User: The target is a MobA-like NTP transferase domain-containing protein from Pseudoalteromonas.

Target sequence: MSVSNHIHYGLVLAGGRSSRMGTDKAMLVKGNVNLLENAQVCLSTSLCKQVLISRNTEQGIRDRYQDKGPLAGIEAALEHIPNGAWLSILPVDMPLIRSSDLIQLQKTAQESQNAVYFESHMLPCIVKVTEDLKIFLKDALDGKFKNSIYAMLKTQNAQTLVQGEPLYLTNANTPNDWQAVKTHF

Starting nanobody: QVQLVESGGGLAQAGGSLRLSCAASGRTSSINLFAWFRQPPGKEREFVAAGGSSGSSTYYADSVKGRFTISRDNAKNTVYLQMNSLKPEDTAVYYCAANRLGRNILSDDAQYWGQGTQVTVSS

Here is the predicted structure of the unmutated complex.
Amino acid sequence: MSVSNHIHYGLVLAGGRSSRMGTDKAMLVKGNVNLLENAQVCLSTSLCKQVLISRNTEQGIRDRYQDKGPLAGIEAALEHIPNGAWLSILPVDMPLIRSSDLIQLQKTAQESQNAVYFESHMLPCIVKVTEDLKIFLKDALDGKFKNSIYAMLKTQNAQTLVQGEPLYLTNANTPNDWQAVKTHF
Amino acid sequence: QVQLVESGGGLAQAGGSLRLSCAASGRTSSINLFAWFRQPPGKEREFVAAGGSSGSSTYYADSVKGRFTISRDNAKNTVYLQMNSLKPEDTAVYYCAANRLGRNILSDDAQYWGQGTQVTVSS
């Protein structure tokens, strides 16, 4: 019998390309913090015991599969997370995300024992760290299965939640997106 | 290495307000997460409110949501808890807590704690 079934880790996906933004999105400033810090604070004020960073820098966990997208960041991070834990995955380009949104997903995952994400926004998502997940990630990165967040969530039998306030799930992918998001700061 | 000092506690009437302050000193440069906890008489310490340096990532216990507001003055290294519409159930010793970025701030095992300040709400 497991003593603890509700240990949560957080992962910030901060290693993506920013070519359309013209600068590193993780370093864009929201008030007194950059987006990398904003994501870390959001996860740290949720159920996450600890927050990890997927980023190809000294302070982050580097991908083991080069240029293979966000699943590579997740794959590398799982080496630091015990099987049986829940993982909350948050990209840096969601500047309006709230800790309450993450907690809603985290509680739903615990109650249902399924992976979960908001309808229409496959990130952020909550997945359970298992050997099957680790195998899927390596197989997808080796080209044996589709290398996408959606494929990962399908293999985890993920359920969806409806977010009644989709503003908080807004992505900031371009300078125009960023300017629009800033009106809500 | 980091000291947290609470102030602003005292006696209030039901329906009244108090503002708690938590001054941080020492090696505060890497301290980005703040919370308030409280210990009611005869009960375990419980979470009240948490936030980060930006103020946009706040979270509140259901029992205080809509009545209490956590905020921060970065220039003064001070965290506040504005407590409105006070109830006798809010009577407790209130503790300020702080963590470095990347550690959970909602749990009762924060890196740094203040000494506590008593809040008493009479009917």

How does the nanobody sit?

Advisor: Its three CDR loops gather around the target's Glu37–Thr45 helix and the neighbouring loops. Numbering runs sequentially along each chain. All structures and outcomes here come from prediction, not experiment. Each step is compared with the parent, the best design so far.

User: What does p.Leu33Gln/p.Gly51Tyr do?

Advisor: In CDR1, Leu33 rests against target Val41 and Ser44, while CDR2's Gly51 grazes target Thr45. Computed binding goes down sharply, with no reliable pose. Lost hydrophobic contact or crowding by tyrosine could be responsible.

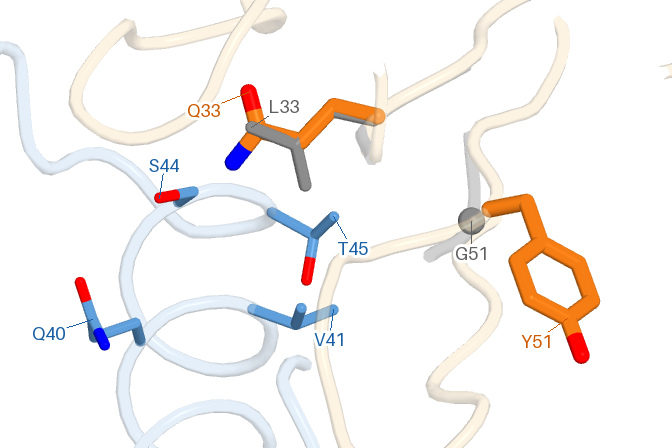
p.Leu33Gln/p.Gly51Tyr near target Val41, Ser44 and Thr45, with old side chains gray, new ones orange and target residues blue. Only one of the repeated predictions is pictured each time, with dashes for its possible hydrogen bonds; the discussion ignores those that don't recur across predictions.

User: And p.Tyr59Ser/p.Leu101Ser?

Advisor: CDR2's Tyr59 contacts target Ile103, and CDR3's Leu101 covers target Glu37, Gln40 and Val41. The pair is predicted to be very damaging. No clear pose emerges, perhaps because serines bury too little surface.

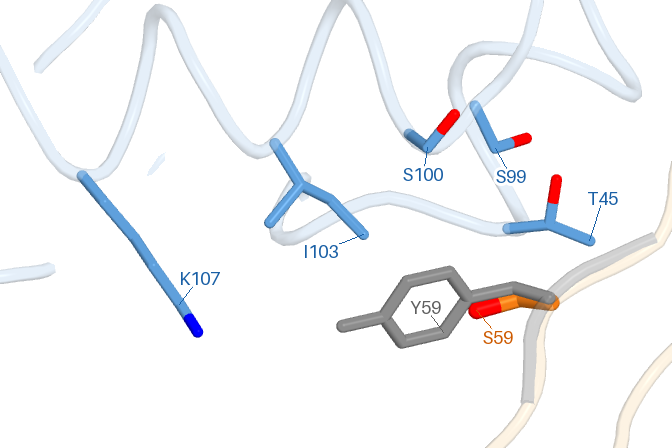
p.Tyr59Ser near target Ser99 and Ile103.

User: What about p.Tyr59Asp/p.Asn104Arg?

Advisor: Tyr59 leans on target Ile103; CDR3's Asn104 hydrogen-bonds to the backbone of target Ser46 and Cys48. This variant is far less likely to bind, by the model, and its placement is uncertain. Aspartate probably suits the hydrophobic contact poorly.

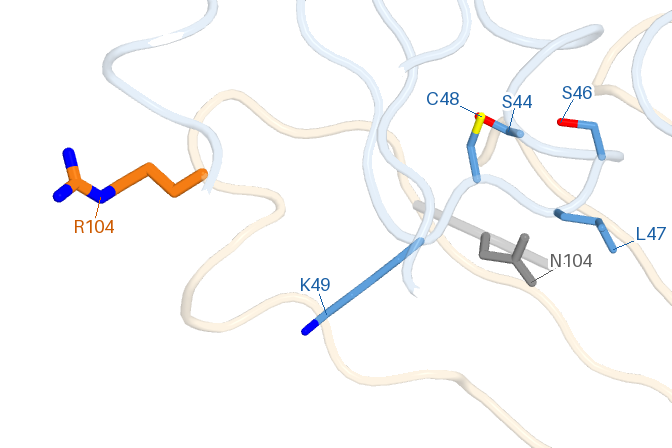
p.Asn104Arg beside target Ser46–Lys49.

User: How does p.Ser57Ala/p.Asn104Ile fare?

Advisor: CDR2's Ser57 touches target Val41, Cys42 and Thr45, while Asn104 holds the target's Ser46–Lys49 loop. The pair is predicted to improve binding and is carried forward.

The nanobody shifts. Ala57 meets target Glu37, Asn38 and Val41, Ile104 bonds backbone to backbone with target Ser44, and binder Ser54 gains hydrogen bonds to target Glu37. Tyr59 leaves target Ile103. Removing two polar side chains may permit a better seating, though neither substitution can be credited alone.

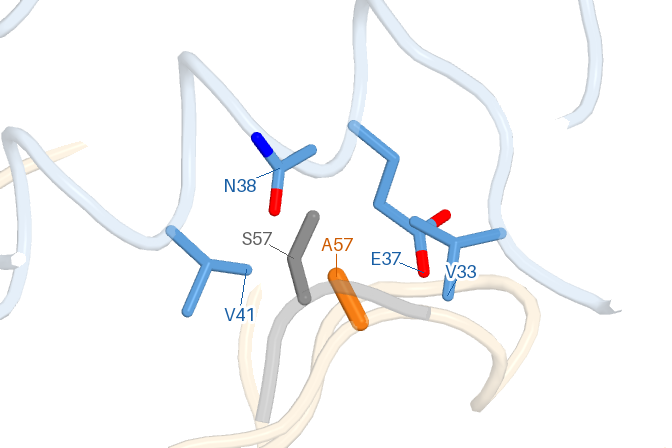
p.Ser57Ala near target Glu37, Asn38 and Val41.

User: Next, p.Tyr59Phe/p.Ile104Asp?

Advisor: Tyr59 now lies against target Thr45 and Ser99, and Ile104 bonds to target Ser44. Computed binding drops steeply, leaving no dependable pose. Losing the hydroxyl or placing a charge near backbone carbonyls may be costly.

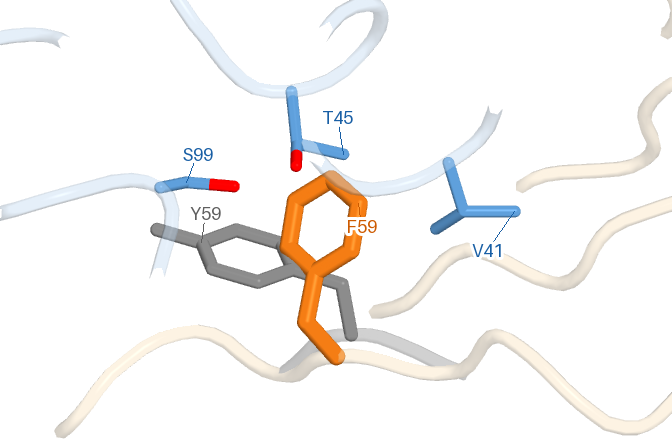
p.Tyr59Phe beside target Thr45 and Ser99.

User: What happens with p.Ser56Leu/p.Leu101Tyr?

Advisor: CDR2's Ser56 hydrogen-bonds to target Asn34 and Glu37; Leu101 now nestles among target Gln40, Val51 and Ile53. The variant is predicted to bind much more weakly and cannot be placed reliably. Leucine lacks serine's hydroxyl, and tyrosine may be too large.

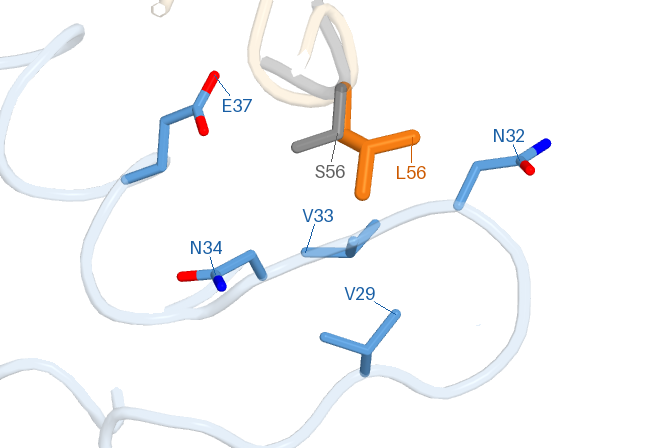
p.Ser56Leu near target Val33, Asn34 and Glu37.

User: And p.Ser53Ala/p.Gly55Tyr?

Advisor: Both CDR2 residues only brush target Glu37. Replacing them is predicted to impair binding severely, with no settled pose. Contacts don't explain this, though the loop may need glycine's flexibility.

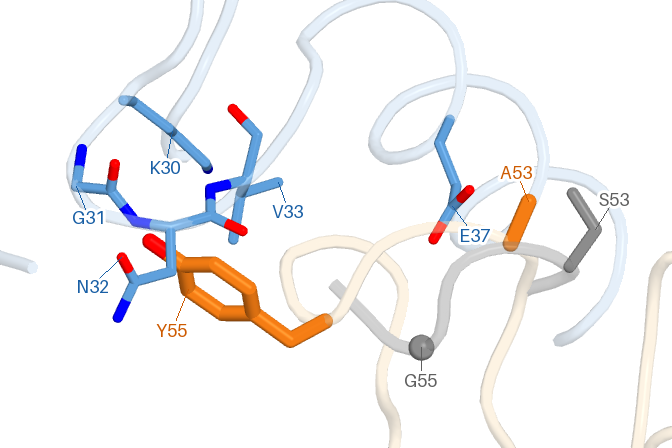
p.Ser53Ala/p.Gly55Tyr near target Asn32 and Glu37.

User: How about p.Ser56Gln/p.Tyr59Leu?

Advisor: Ser56 bonds to target Asn34 and Glu37, and Tyr59 covers target Thr45 and Ser99. By the model, binding becomes much less likely and the pose unclear. Glutamine may be too long, or leucine a poor substitute for a flat ring.

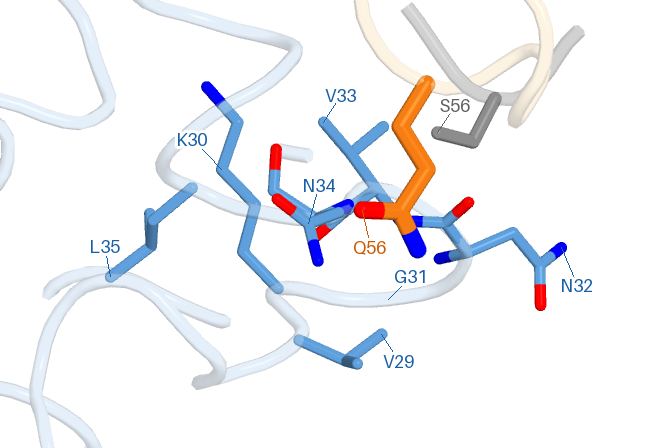
p.Ser56Gln beside target Asn32–Asn34.

User: What of p.Leu33Val/p.Ser54Asp?

Advisor: Leu33 touches target Ser44, and Ser54 hydrogen-bonds to target Glu37. This step is predicted to be highly damaging. No trustworthy pose remains, but repulsion between aspartate and that glutamate is plausible.

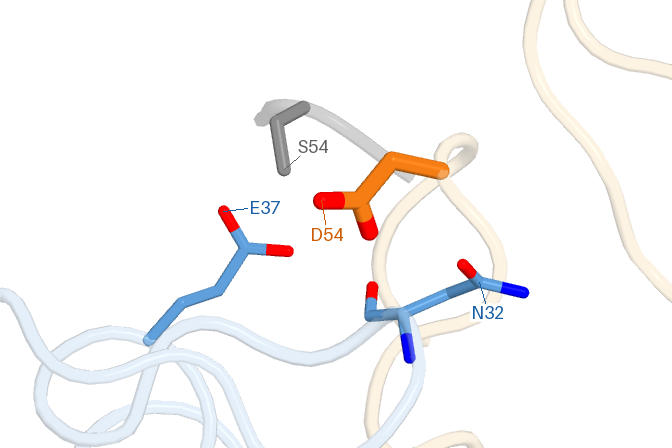
p.Ser54Asp near target Asn32 and Glu37.

User: And p.Ser56Arg/p.Ala57Gly?

Advisor: Both residues bond to target Glu37, and Ala57 also contacts target Asn38 and Val41. Computed binding goes far down. In a shifted pose, Arg56 reaches target Asn38 and Pro95, Gly57 bonds to target Thr45, and Ser54 releases target Glu37. The new bonds apparently cannot replace the old network.

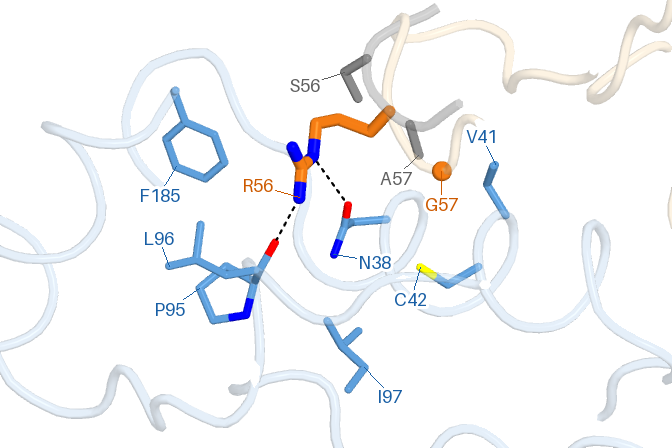
p.Ser56Arg/p.Ala57Gly near target Asn38, Val41 and Pro95.

User: What does p.Ser29Phe/p.Ser53Trp do?

Advisor: CDR1's Ser29 has no consistent target contact, and Ser53 skims target Glu37. Much weaker binding is predicted, without a clear pose. Contacts offer little explanation; the large rings might distort the loops.

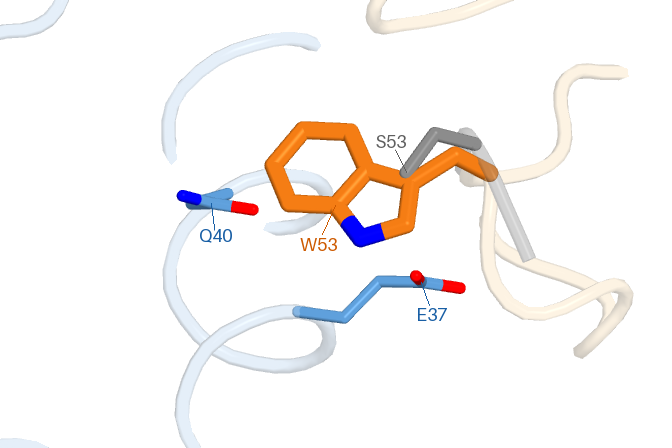
p.Ser53Trp near target Glu37 and Gln40.

User: Then p.Gly55Leu/p.Ile104Thr?

Advisor: Gly55 grazes target Glu37, while Ile104 pairs with target Ser44's backbone. The substitutions are predicted to impair binding greatly. The nanobody moves: Thr104 bonds to target Ser46's backbone, Leu55 finds no lasting partner, and Ser54 loses target Glu37. A polar residue at binder position 104 may favor the poorer seating.

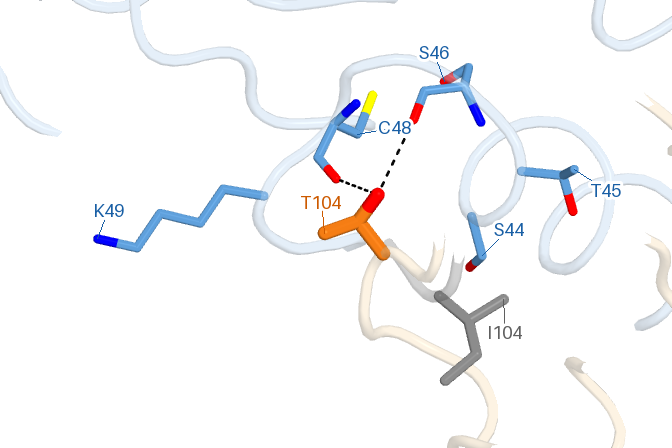
p.Ile104Thr beside target Ser44, Ser46 and Lys49.

User: What about p.Gly52His/p.Ser54Lys?

Advisor: CDR2's Gly52 hardly reaches target Glu37 and Val41, while Ser54 hydrogen-bonds to that glutamate. This step is predicted to be advantageous and gives the new parent.

His52 lies against target Glu37, Gln40 and Val41 and hydrogen-bonds to the glutamine. Lys54 only brushes target Glu37, and binder positions 54, 56 and 57 lose hydrogen bonds. Filling space beside the helix may outweigh those losses, although lysine's charge could also help.

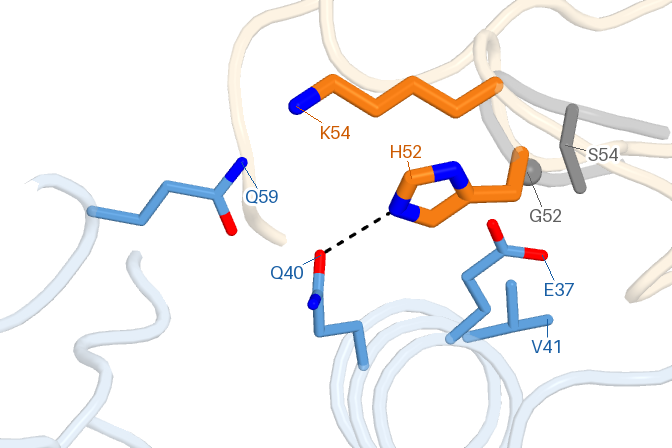
p.Gly52His/p.Ser54Lys near target Glu37, Gln40 and Val41.

User: And p.His52Lys/p.Gly55Asn?

Advisor: His52 spans target Glu37, Gln40 and Val41, with Gly55 just reaching the glutamate. Computed binding falls heavily, and the pose is unresolved. Flexible lysine may not reproduce the ring's fit, or the loop may miss its glycine.

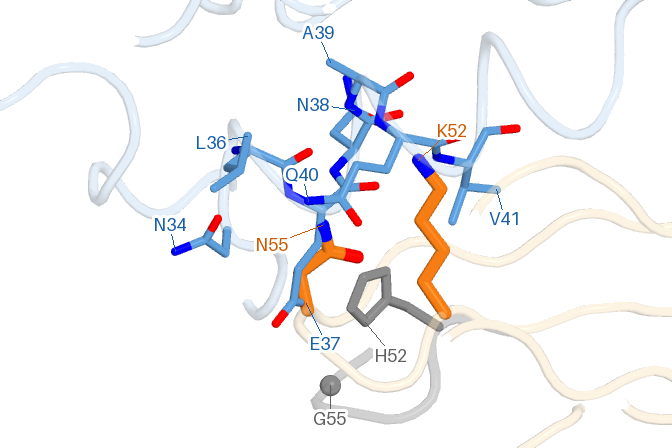
p.His52Lys/p.Gly55Asn beside target Glu37–Val41.

User: How does p.Gly102Asp/p.Arg103Lys fare?

Advisor: In CDR3, Gly102's backbone bonds to target Ser44; Arg103's bonds to target Cys48, and it also rests on target Leu47 and Lys49. The model finds binding far less likely, with no firm placement. Aspartate may crowd this close backbone approach.

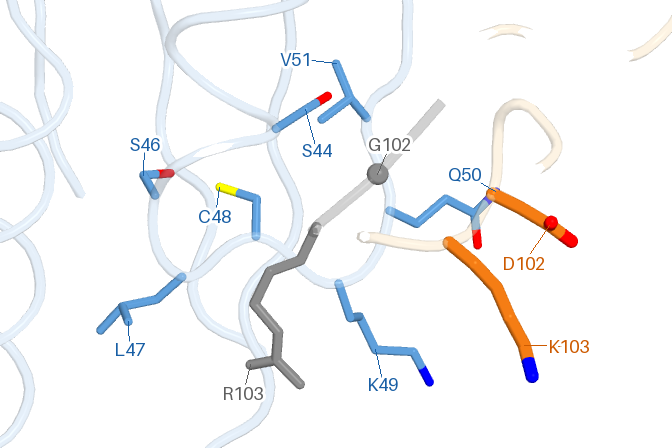
p.Gly102Asp/p.Arg103Lys near target Ser44 and Leu47–Lys49.

User: What of p.Lys54Arg/p.Arg103Val?

Advisor: Lys54 lightly touches target Glu37, and Arg103 follows target Leu47–Lys49. The pair is predicted to be severely damaging and yields no reliable pose. Short, branched valine may cover that loop poorly.

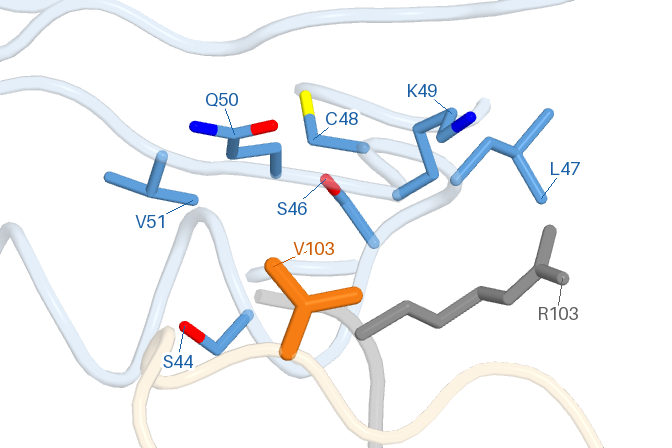
p.Arg103Val beside target Leu47–Lys49.

User: Next, p.Tyr59Lys/p.Leu101Ile?

Advisor: Tyr59 contacts target Thr45; Leu101 sits among target Gln40, Val51 and Ile53, pairing with the valine's backbone. The variant is predicted to bind far more weakly, its position uncertain. Losing the ring, or branching closer to the backbone, could spoil the fit.

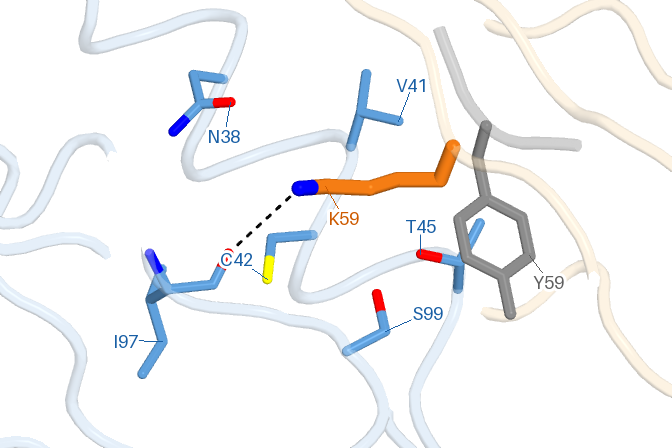
p.Tyr59Lys near target Thr45 and Ser99.

User: And p.Lys54Ser/p.Ile104Asn?

Advisor: Lys54 skims target Glu37, and Ile104 bonds to target Ser44. Restoring both starting residues sends computed binding sharply down. The pose changes: Ser54 meets target Gly31, Asn104 regains the backbone of target Ser46 and Cys48, and His52 loses target Gln40. Like threonine, asparagine may draw CDR3 into a seating that costs CDR2 its contacts.

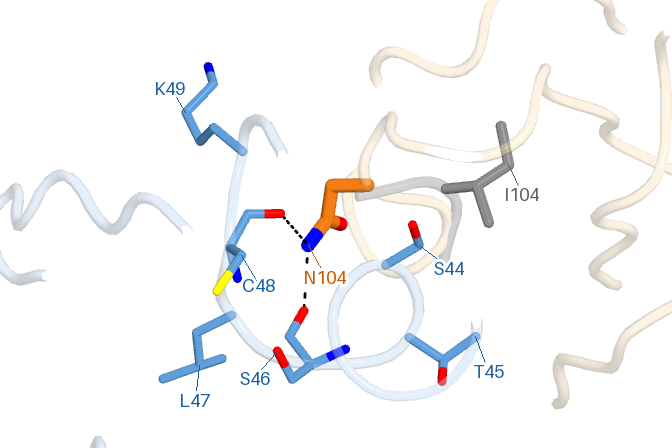
p.Ile104Asn beside target Ser44, Ser46 and Cys48.

User: Which design is best overall?

Advisor: The one carrying p.Gly52His/p.Ser54Lys/p.Ser57Ala/p.Asn104Ile. It is predicted to bind more tightly than the start, with moderate confidence in its interface.

Its sequence: QVQLVESGGGLAQAGGSLRLSCAASGRTSSINLFAWFRQPPGKEREFVAAGHSKGSATYYADSVKGRFTISRDNAKNTVYLQMNSLKPEDTAVYYCAANRLGRIILSDDAQYWGQGTQVTVSS

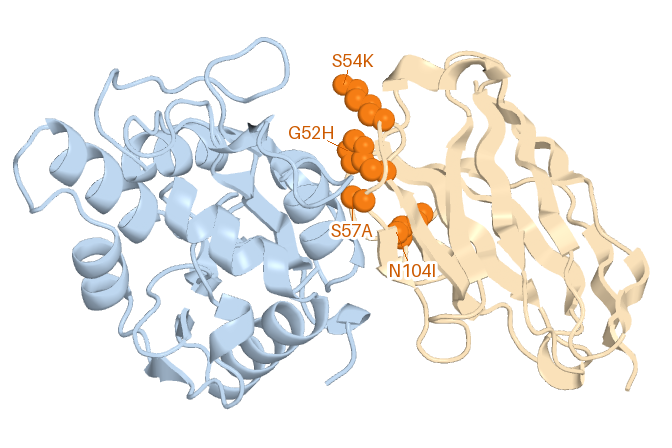
The final complex, with the target pale blue, the binder pale orange and substituted side chains as orange spheres.

User: What does this target want from a binder?

Advisor: The predictions favor close packing on the target's Glu37–Thr45 helix, supplied by a hydrogen-bonding ring at binder position 52, small Ala57, aromatic Tyr59 and aliphatic Leu33 and Ile105. Small, polar Ser56 reaches target Asn32.

In CDR3, they favor leucine at 101 against target Val51 and Ile53, glycine at 102, arginine at 103 and nonpolar isoleucine at 104, all making backbone hydrogen bonds.

They disfavor polar residues at binder position 104, bulk at 55 and 56, an acid near target Glu37, and replacing Tyr59 or Leu101. Because the substitutions all come in pairs, each single-position preference remains an inference.